The target is the RCK N-terminal domain of YjbQ, a putative Na(+)/H(+) antiporter from Bacillus subtilis.

Target sequence: KKTITFIGANQMTLPVTLELPEEEYDVRVVHVYQENAEEKLSESVFAVETISDYEHETLESLGIFETDILVVATGNEDMNADIALLAKDKGTERVIASVGSPEHEAALKEQGISIFSIL

Starting antibody Fv, numbered sequentially along each chain: VH: QVQLVQSGAEVKKPGASVKVSCKASGYIIEDDKVNWMRQAPGQGLEWMGWIYELFGINTYADKFQGRVTFTLDTSISTAYMELSRLRSDDTAVYYCARGAAGSDYSLTMDIWGQGTLVTVSS VL: DVVMTQSPLSLPVTLGQPASISCRSSQSLVNRLGKILLHWYLQKPGQSPQLLIYELSNRFSGVPDRFSGSGSGTDFTLKISRVEAEDVGVYYCMQNLRGRYTFGQGTKLEIK

A model of the two together, with the target as the first chain:
């Protein structure tokens, strides 16, 4: 089974999680509770894990970067870029990040990170 | 205008392979799933699987596992379906369709290609 | 795999009269968000399929309000309140629960 981890439980990530066949993917969704005002958080096909914050130490201690595919889609574009770059540095093979600014897109693409546009 | 345009009809011998193309315009093809279906003459629709290039993932219907491969060339906005070891019962019209999972995650296959007839005969 | 069973498979209808098509699934189509992942497509003669109804009862953009979808559990119905000549074609129900898709066999609607 291929592992896929989503950072952020919101209108962008939840639809994707619901369309992943359970026999083919091990899916993990993590979020910080207060960022998700617009979507039902506990309604995904997979258990949504509430974590204290998106600090590098927290994410590392939870084994977040030990996944085949990482999707970084918090509500904060700067944070998404930072986490995505860290994930690549830690050896995560496929990283997707939600950013919209040209400078973020360019920096992330240079590192082989795919862009997941909001809206 | 969002559009999916497929390659033209093909005639193949049993045992050969066929590769059907599906070119997107009006949206970024890798952002949504690309589904593949087929329809044998006089028969119903049959789902073959999808590719979701943004995430680097795909799924094949069990019936086609091991014979079908989906690929996508983002530089020319084109998805491909390749079916190998063709048999006469693979004769069908093959369709691609966009699986819209963007901001309206509840919408299913809203844009379809025009279909590609593949005829397998000796 | 989720099996989708349509009835009738052939539906001759008098112009201007109502039509009703049934679809039954082998298991619930409710996802964890409470949405019912049952959709209807129409394939007009010589054309690609087109989306009519998504998530049980939502009409896709441009679909006339004479089309309506309903159902619960594993039983679903597509209704056309007054059939018009342009409604001729094959109607398919489809489910996509958990990312694996299946179609019903199709119902061919014809004007008699």
């Amino acid at each position: 089974k291929k592992t896929i981890t989503f950072i952020g439980a919101n209108q962008m990530t939840l639809p994707v999680t619901l369309e992943l066949p359970e026999e083919e993917y091990d899916v993990r969704v993590v979020h910080v509770y207060q960022e998700n005002a617009e979507e039902k958080l506990s309604e995904s096909v997979f258990a949504v894990e509430t974590i204290s914050d998106y600090e590098h130490e927290t994410l590392e201690s939870l084994g977040i970067f030990e996944t085949d595919i990482l999707v970084v889609a918090t509500g904060n574009e700067d944070m998404n870029a930072d986490i995505a770059l860290l994930a690549k540095d830690k050896g995560t093979e496929r990283v997707i990040a939600s950013v919209g600014s040209p400078e973020h897109e360019a920096a992330l693409k240079e590192q082989g990170i795919s862009i997941f546009s909001i809206l | 205008q969002v559009q999916l345009v497929q390659s033209g009809a093909e005639v193949k011998k049993p045992g050969a392979s066929v590769k059907v193309s599906c070119k997107a315009s009006g949206y970024i093809i890798e952002d949504d799933k690309v589904n593949w279906m087929r329809q044998a003459p006089g028969q119903g629709l049959e789902w073959m699987g999808w590719i979701y290039e943004l995430f680097g993932i795909n799924t094949y219907a069990d019936k086609f596992q091991g014979r079908v491969t989906f690929t996508l060339d983002t530089s020319i906005s084109t998805a491909y379906m390749e079916l190998s070891r063709l048999r006469s019962d693979d004769t069908a019209v093959y369709y691609c369709a966009r699986g819209a999972a963007g901001s309206d995650y509840s919408l299913t296959m809203d844009i379809w290609g025009q279909g590609t007839l593949v005829t397998v005969s000796s | 795999d989720v099996v989708m069973t349509q009835s009738p498979l052939s539906l001759p209808v008098t112009l201007g009269q109502p039509a009703s098509i049934s679809c039954r699934s082998s298991q619930s189509l409710v996802n964890r968000l409470g949405k019912i992942l049952l959709h209807w497509y129409l394939q007009k003669p010589g054309q690609s399929p087109q989306l009519l109804i998504y998530e049980l009862s939502n009409r896709f953009s441009g679909v006339p309000d004479r089309f309506s979808g309903s159902g619960s559990g594993t039983d679903f119905t597509l209704k056309i309140s007054r059939v018009e000549a342009e409604d001729v074609g094959v109607y398919y129900c489809m489910q996509n629960l958990r990312g694996r898709y299946t179609f019903g066999q199709g119902t061919k609607l014809e004007i008699k």

All structures and binding changes described here are computed predictions, not laboratory measurements.

Step 1 introduces VH K33R, A100P, S106P and T108Q; if tested, this variant should come out level with the starting design. VH K33 forms a salt bridge with target E19, whereas the arginine hydrogen-bonds to that residue's backbone, possibly an even trade. The other mutated positions make no lasting contact before or after.

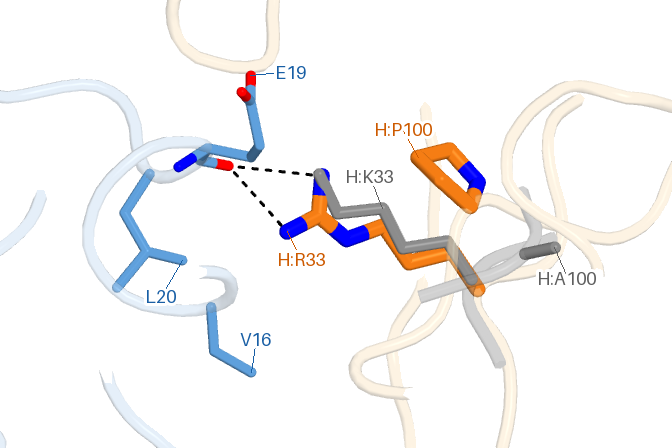
VH K33R and A100P near target V16, E19 and L20, with old side chains gray, new ones orange and target residues blue. Dashes in these pictures mark polar contacts in a single prediction; the text goes by what most predictions agree on, which may be fewer bonds.

In step 2, binding with VH Y52L and N58D plus VL L33I is predicted to hold. VH D58 keeps the backbone hydrogen bond to target Y25, and VH position 52 gives up only a faint contact with target V16. VL I33 retains target L18 and adds F46, but the starting design remains the incumbent.

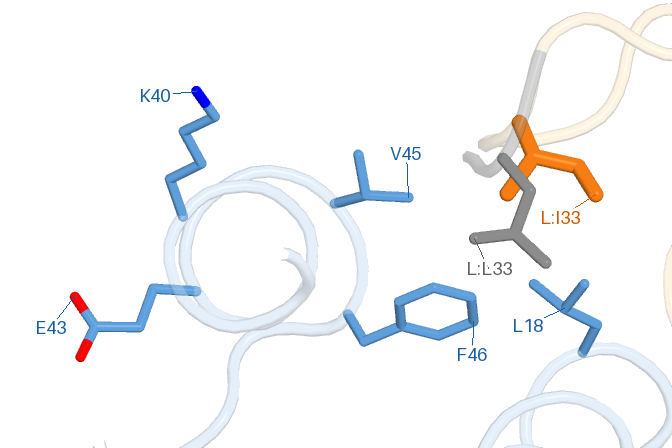
VL L33I beside target L18, V45 and F46.

Step 3 combines VH G102L with VL L33I and R98G, a slight improvement over the incumbent in terms of predicted binding. VL I33 rests against target L18 and S44. VL G98 only grazes the target, as the arginine did, and VH L102 has no stable partner. Elsewhere, VH T59 and L107 gain hydrogen bonds to target E24 and E19, respectively, so the benefit may be indirect. All three mutations are carried forward.

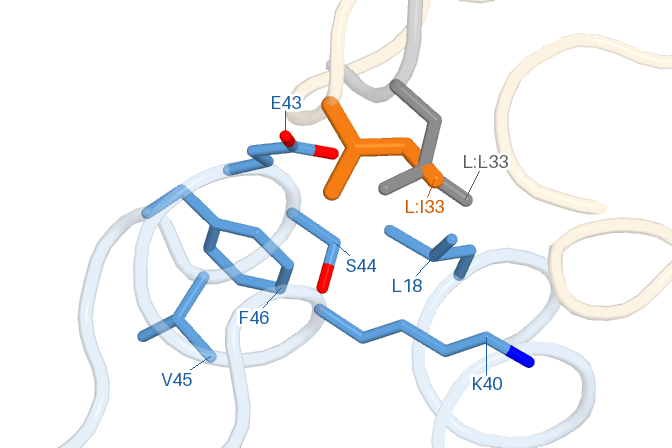
VL L33I with target L18, S44 and F46.

Under VH D31E and S103G, in step 4, the computed affinity does not move. VH G103 forms a backbone-to-backbone hydrogen bond with target M12, while VH position 31 stays peripheral. The salt bridge from VH K33 to target E19 is lost, perhaps offsetting the new bond. Neither mutation is kept.

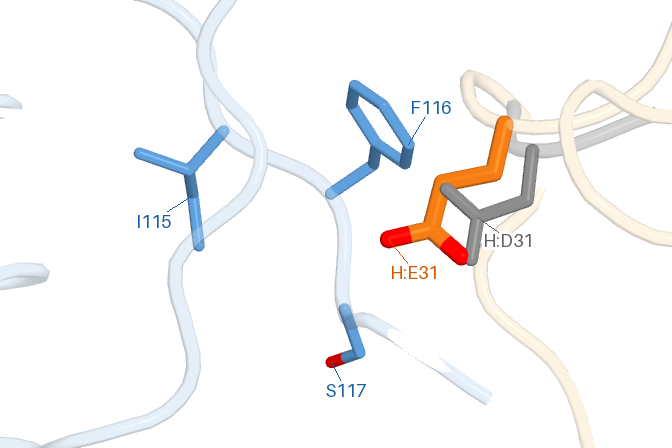
VH D31E near target I115, F116 and S117.

Benchmarked against the incumbent, the step 5 variant, VH I57Y with L107K, ranks far lower for predicted binding. VH I57 had lain against target Y25, and VH L107 against target P15 and E19. The variant cannot be placed reliably on the target, so its contacts are unknown. Added bulk or charge at these aliphatic positions is a plausible cause.

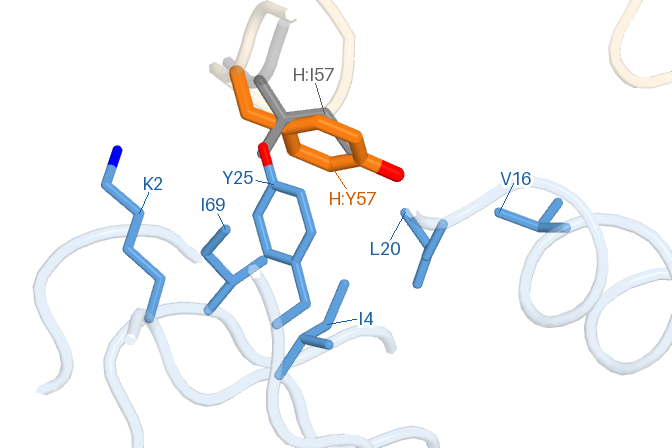
VH I57Y with target I4, L20 and Y25.

Step 6 swaps in VH D31H, Y105Q and L107R plus VL N31T, and the Fv ends up a weaker predicted binder. VH R107 still meets target E19 but lacks the leucine's backbone bond to it and its contact with target P15. VH Q105 loses the tyrosine's contact with target L14. A new hydrogen bond from VH H31 to target S117 apparently cannot compensate for poorer coverage of this helix.

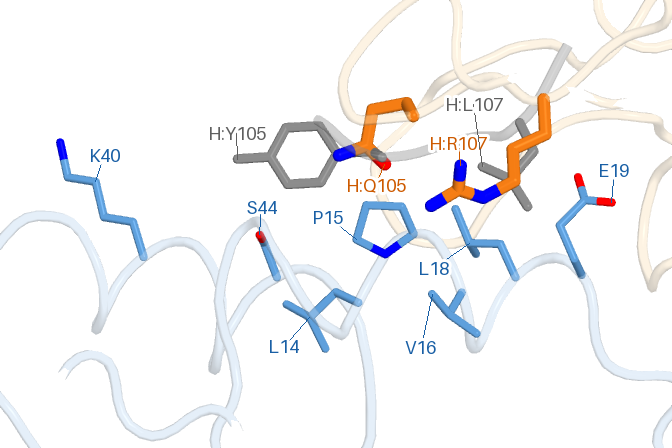
VH L107R and Y105Q beside target L14, P15, L18 and E19.

If VH A101G and S103G, the mutations of step 7, are tested, they should come out ahead of the incumbent. Neither glycine holds a target contact, but VH L102 between them now reaches target M12 and F116, and VH Y105 meets target P15. Greater backbone freedom may let CDR-H3 seat its hydrophobic side chains. VH S103G brought no gain alongside D31E, which hints at a role for A101G or the pairing. Both glycines are carried forward.

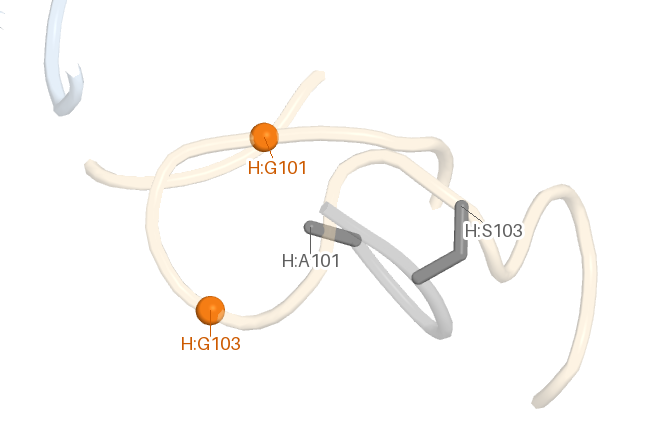
VH A101G and S103G, with the old binder laid onto the new pose.

In step 8, predicted binding with VH W50K plus VL R32I and N96R worsens sharply. Both new basic residues form salt bridges with target E19, which the tryptophan had only brushed and the asparagine had hydrogen-bonded. VL I32 lies against target L18, V45 and F46 but lacks the arginine's hydrogen bonds to target T17 and V45. Crowding charges around one glutamate may cost more in desolvation than it returns.

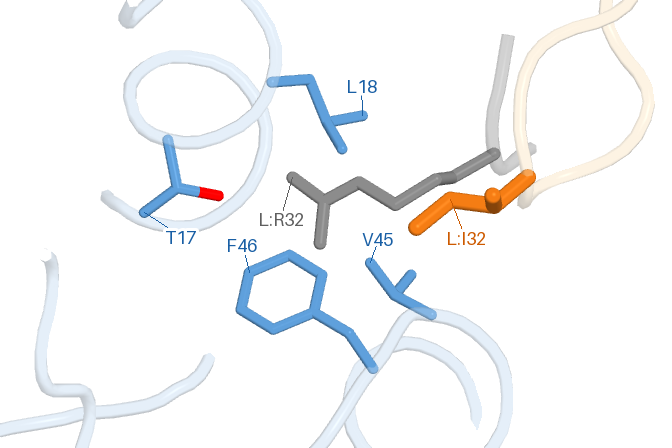
VL R32I with target T17, L18, V45 and F46.

In terms of predicted binding, step 9, comprising VH D32H, A100P, D104S and S106I, is an improvement over the incumbent. None of the new residues engages the target steadily, so direct contacts do not explain the gain. Removing two aspartates may suit the acidic site, and proline may restrain CDR-H3. Elsewhere, VH W50 gains target P21 and VH F55 gains target I4, though other contacts lapse. All four mutations join the incumbent.

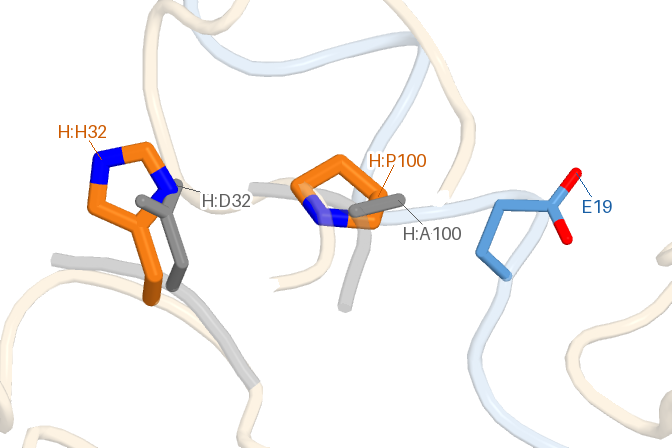
VH A100P and D32H, shown with target E19.

Under the step 10 mutations, VH L54F and I57L plus VL G98R, modelled affinity moves steeply downward. VH F54 adds target S114 and F116, VH L57 adds target I4 and L20, and VL R98 forms salt bridges with target E22 and E23. However, VH F55 loses target I4 and F6, suggesting that the added contacts come at the expense of its fit.

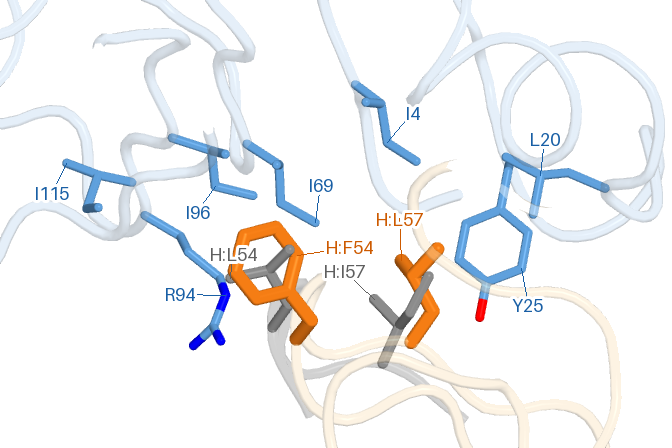
VH L54F and I57L among target I4, L20, Y25, R94 and I96.

Step 11 pairs VH G103V with VL I33N and ranks below the incumbent for predicted binding. The valine touches target M12, F116 and I118 but forfeits the glycine's backbone bond to M12. VL N33 keeps target L18 and adds S44, while losing the isoleucine's contacts with target L14, P15 and L41. A polar amide probably suits this nonpolar patch poorly, although either mutation could be responsible.

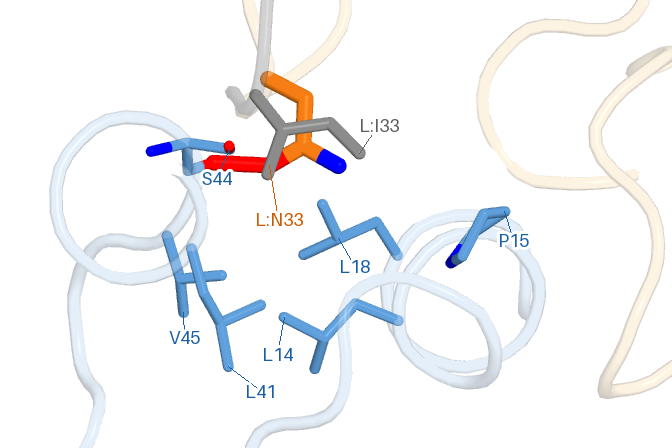
VL I33N beside target L14, P15, L18, L41 and S44.

With VH K33H, L54F and F55I swapped in at step 12, the Fv is expected to end up a weaker binder. VH F55 had nestled among target I4, F6, I69, V71 and I96, whereas the smaller isoleucine reaches only target V16. VH positions 54 and 55 both lose their backbone bonds to target R94, and VH H33 releases target E19. Vacating the hydrophobic strand surface is a likely contributor.

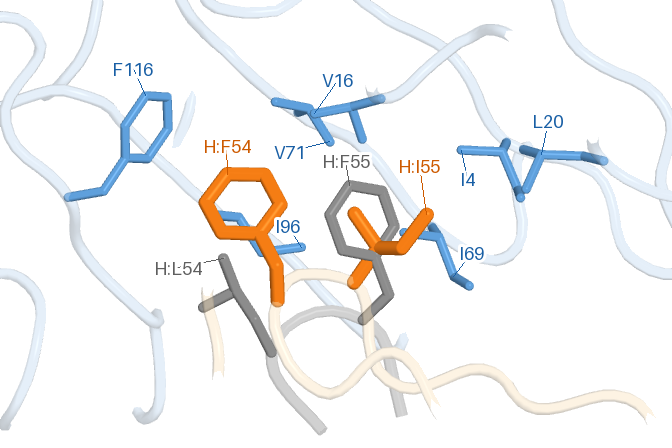
VH F55I and L54F with target I4, V16, V71, I96 and F116.

Step 13 makes VH F55R, N58L and G103R; if tested, it should come out far behind the incumbent. The replaced residues had made backbone bonds to target R94, Y25 and M12, respectively. No trustworthy arrangement of the complex emerges, but burying an arginine in the nonpolar site of VH F55 would probably be costly.

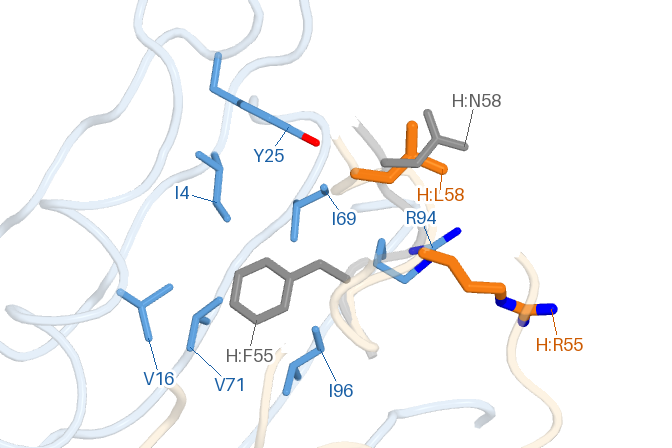
VH F55R and N58L with target Y25, I69, V71, R94 and I96.

In step 14, binding with VH D31I and I57Y plus VL N31E and R32V is predicted to worsen greatly. VH Y57 meets target P21 and E24 instead of Y25, both VL positions loosen their hold on target L18, and VH I31 remains marginal. The Fv shifts on the target. As in step 5, tyrosine may be too large at VH position 57, though neither step isolates it.

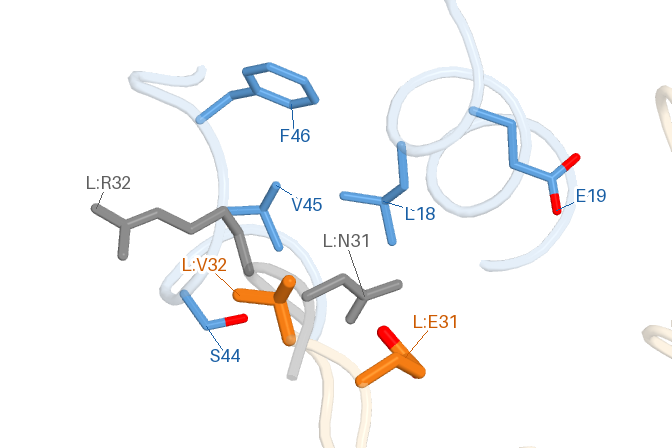
VL R32V and N31E near target L18, V45 and F46.

Step 15 brings VH T59R and L102V plus VL I33Y and G99K, a large setback in terms of predicted binding. VH L102 had spanned target T13, V16, V71 and F116, and the shorter valine keeps only F116. VL Y33 trades target L14, P15 and L41 for V45 and F46 as the Fv repositions. VH R59 pairs with target E24 and VL K99 meets target E23 and E24, apparently too little to replace the lost nonpolar fit.

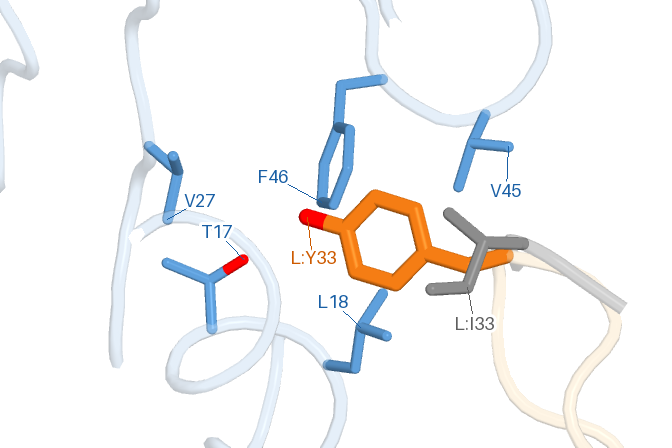
VL I33Y near target L18, V45 and F46, with the old binder laid onto the new pose.

Under VH W50K and I57M, in step 16, predicted affinity falls a long way. VH M57 keeps target Y25 and adds L20, while VH K50 exchanges the tryptophan's contact with target P21 for a salt bridge to target E19. VH F55 loses target I69 and its bond to target R94. Both variants carrying VH W50K fare badly, suggesting that an ion pair is a poor substitute for the ring.

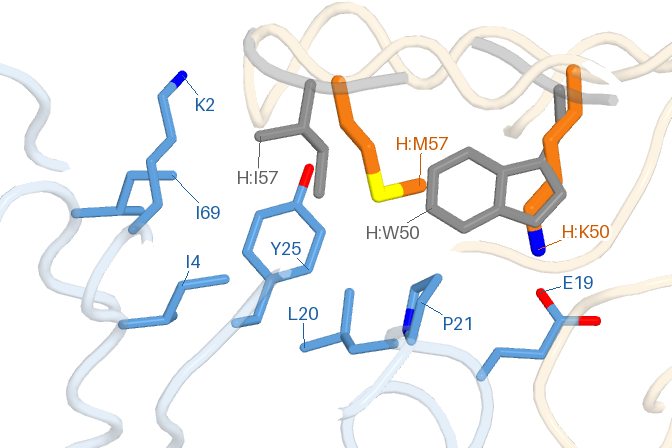
VH I57M and W50K with target E19, L20, P21 and Y25.

Compared with the incumbent, the step 17 variant, VH G101W with VL L97R, ranks lower for computed binding. The tryptophan finds no stable partner, and the arginine only skims target E19. Neighboring VH L102 loses target T13 and V16, consistent with the glycine helping to position that leucine.

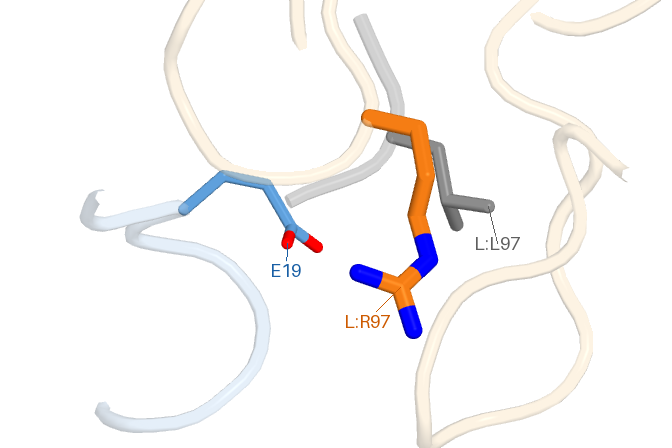
VL L97R near target E19.

Step 18 swaps in VH D31N plus VL I33Y and G98R, leaving a weaker predicted binder. VL Y33 keeps target P15 and gains F46 but gives up L14, L18 and L41. VH N31 now meets target F116, and VL R98 bonds through its backbone to target E19. As in step 15, the tyrosine seems to fit the helical patch less well than isoleucine.

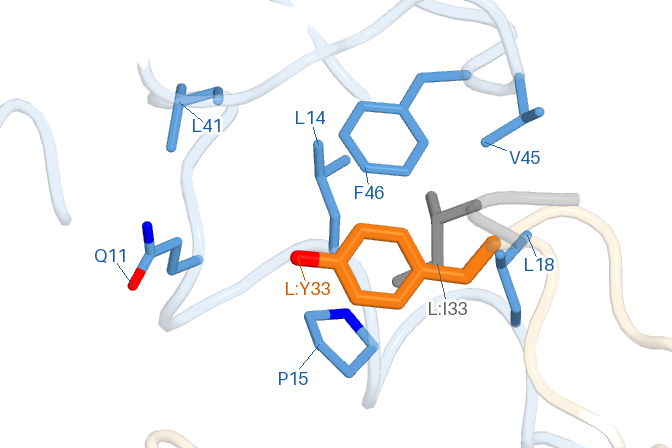
VL I33Y among target L14, P15, L18, L41 and F46.

If VH F55W and I57L, from step 19, are tested, they should come out behind the incumbent. The tryptophan keeps target V71 and I96 but exchanges I4, F6 and I69 for T13, V16 and F116, and loses the backbone bond to target R94. VH L57 adds target I4 and L20. VH L102 loses target T13, so the larger ring may be intruding on its space.

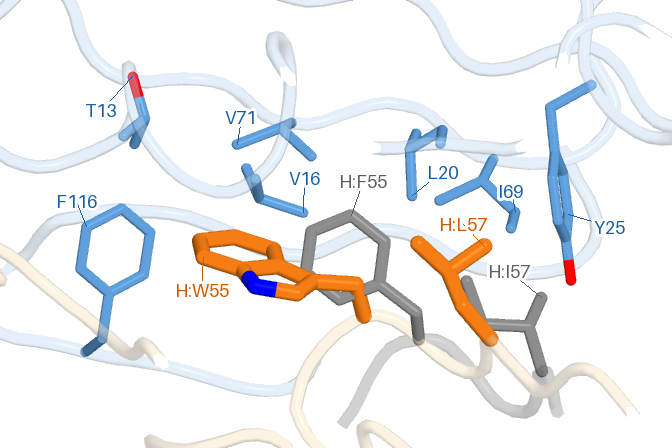
VH F55W and I57L with target T13, V16, Y25, V71 and F116.

The best design overall is the step 9 variant, which is predicted to bind far better than the start and has a confidently modelled interface. It carries VH D32H, A100P, A101G, G102L, S103G, D104S and S106I, with VL L33I and R98G.

Final sequences: VH: QVQLVQSGAEVKKPGASVKVSCKASGYIIEDHKVNWMRQAPGQGLEWMGWIYELFGINTYADKFQGRVTFTLDTSISTAYMELSRLRSDDTAVYYCARGPGLGSYILTMDIWGQGTLVTVSS VL: DVVMTQSPLSLPVTLGQPASISCRSSQSLVNRIGKILLHWYLQKPGQSPQLLIYELSNRFSGVPDRFSGSGSGTDFTLKISRVEAEDVGVYYCMQNLGGRYTFGQGTKLEIK

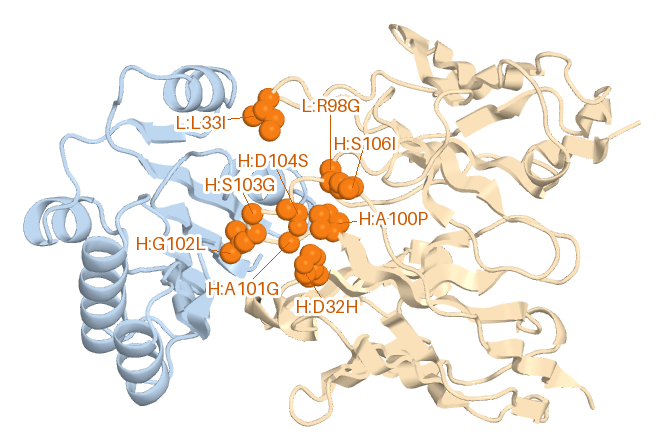
The final complex, with the target pale blue, the binder pale orange and side chains that differ from the start as orange spheres.

For this target, the predictions favor closely sized hydrophobic side chains supported by backbone hydrogen bonds. In CDR-H2, that means phenylalanine at VH 55 against the target's strands, leucine at VH 54 on target I96, isoleucine at VH 57 on target Y25 and tryptophan at VH 50 on target P21, with backbone bonds to target R94 and Y25. In CDR-H3, they favor VH L102 flanked by glycines, covering target T13, V16, V71 and F116, and VH L107 on target P15. VL I33 suits the helical patch around target L18, alongside VL N31 and R32. Polar support comes from VH K33 at the backbone of target E19, VH T59 at target E24 and VL R100 at target E23 and E24.

The predictions disfavor resizing VH F55, enlarging VH L54 or I57, shortening VH L102, replacing its flanking glycines, placing asparagine or tyrosine at VL 33, and putting positive charge at VH 50, 55 or 107, even where a salt bridge results. Because every step changes several residues, these preferences for individual positions remain inferences.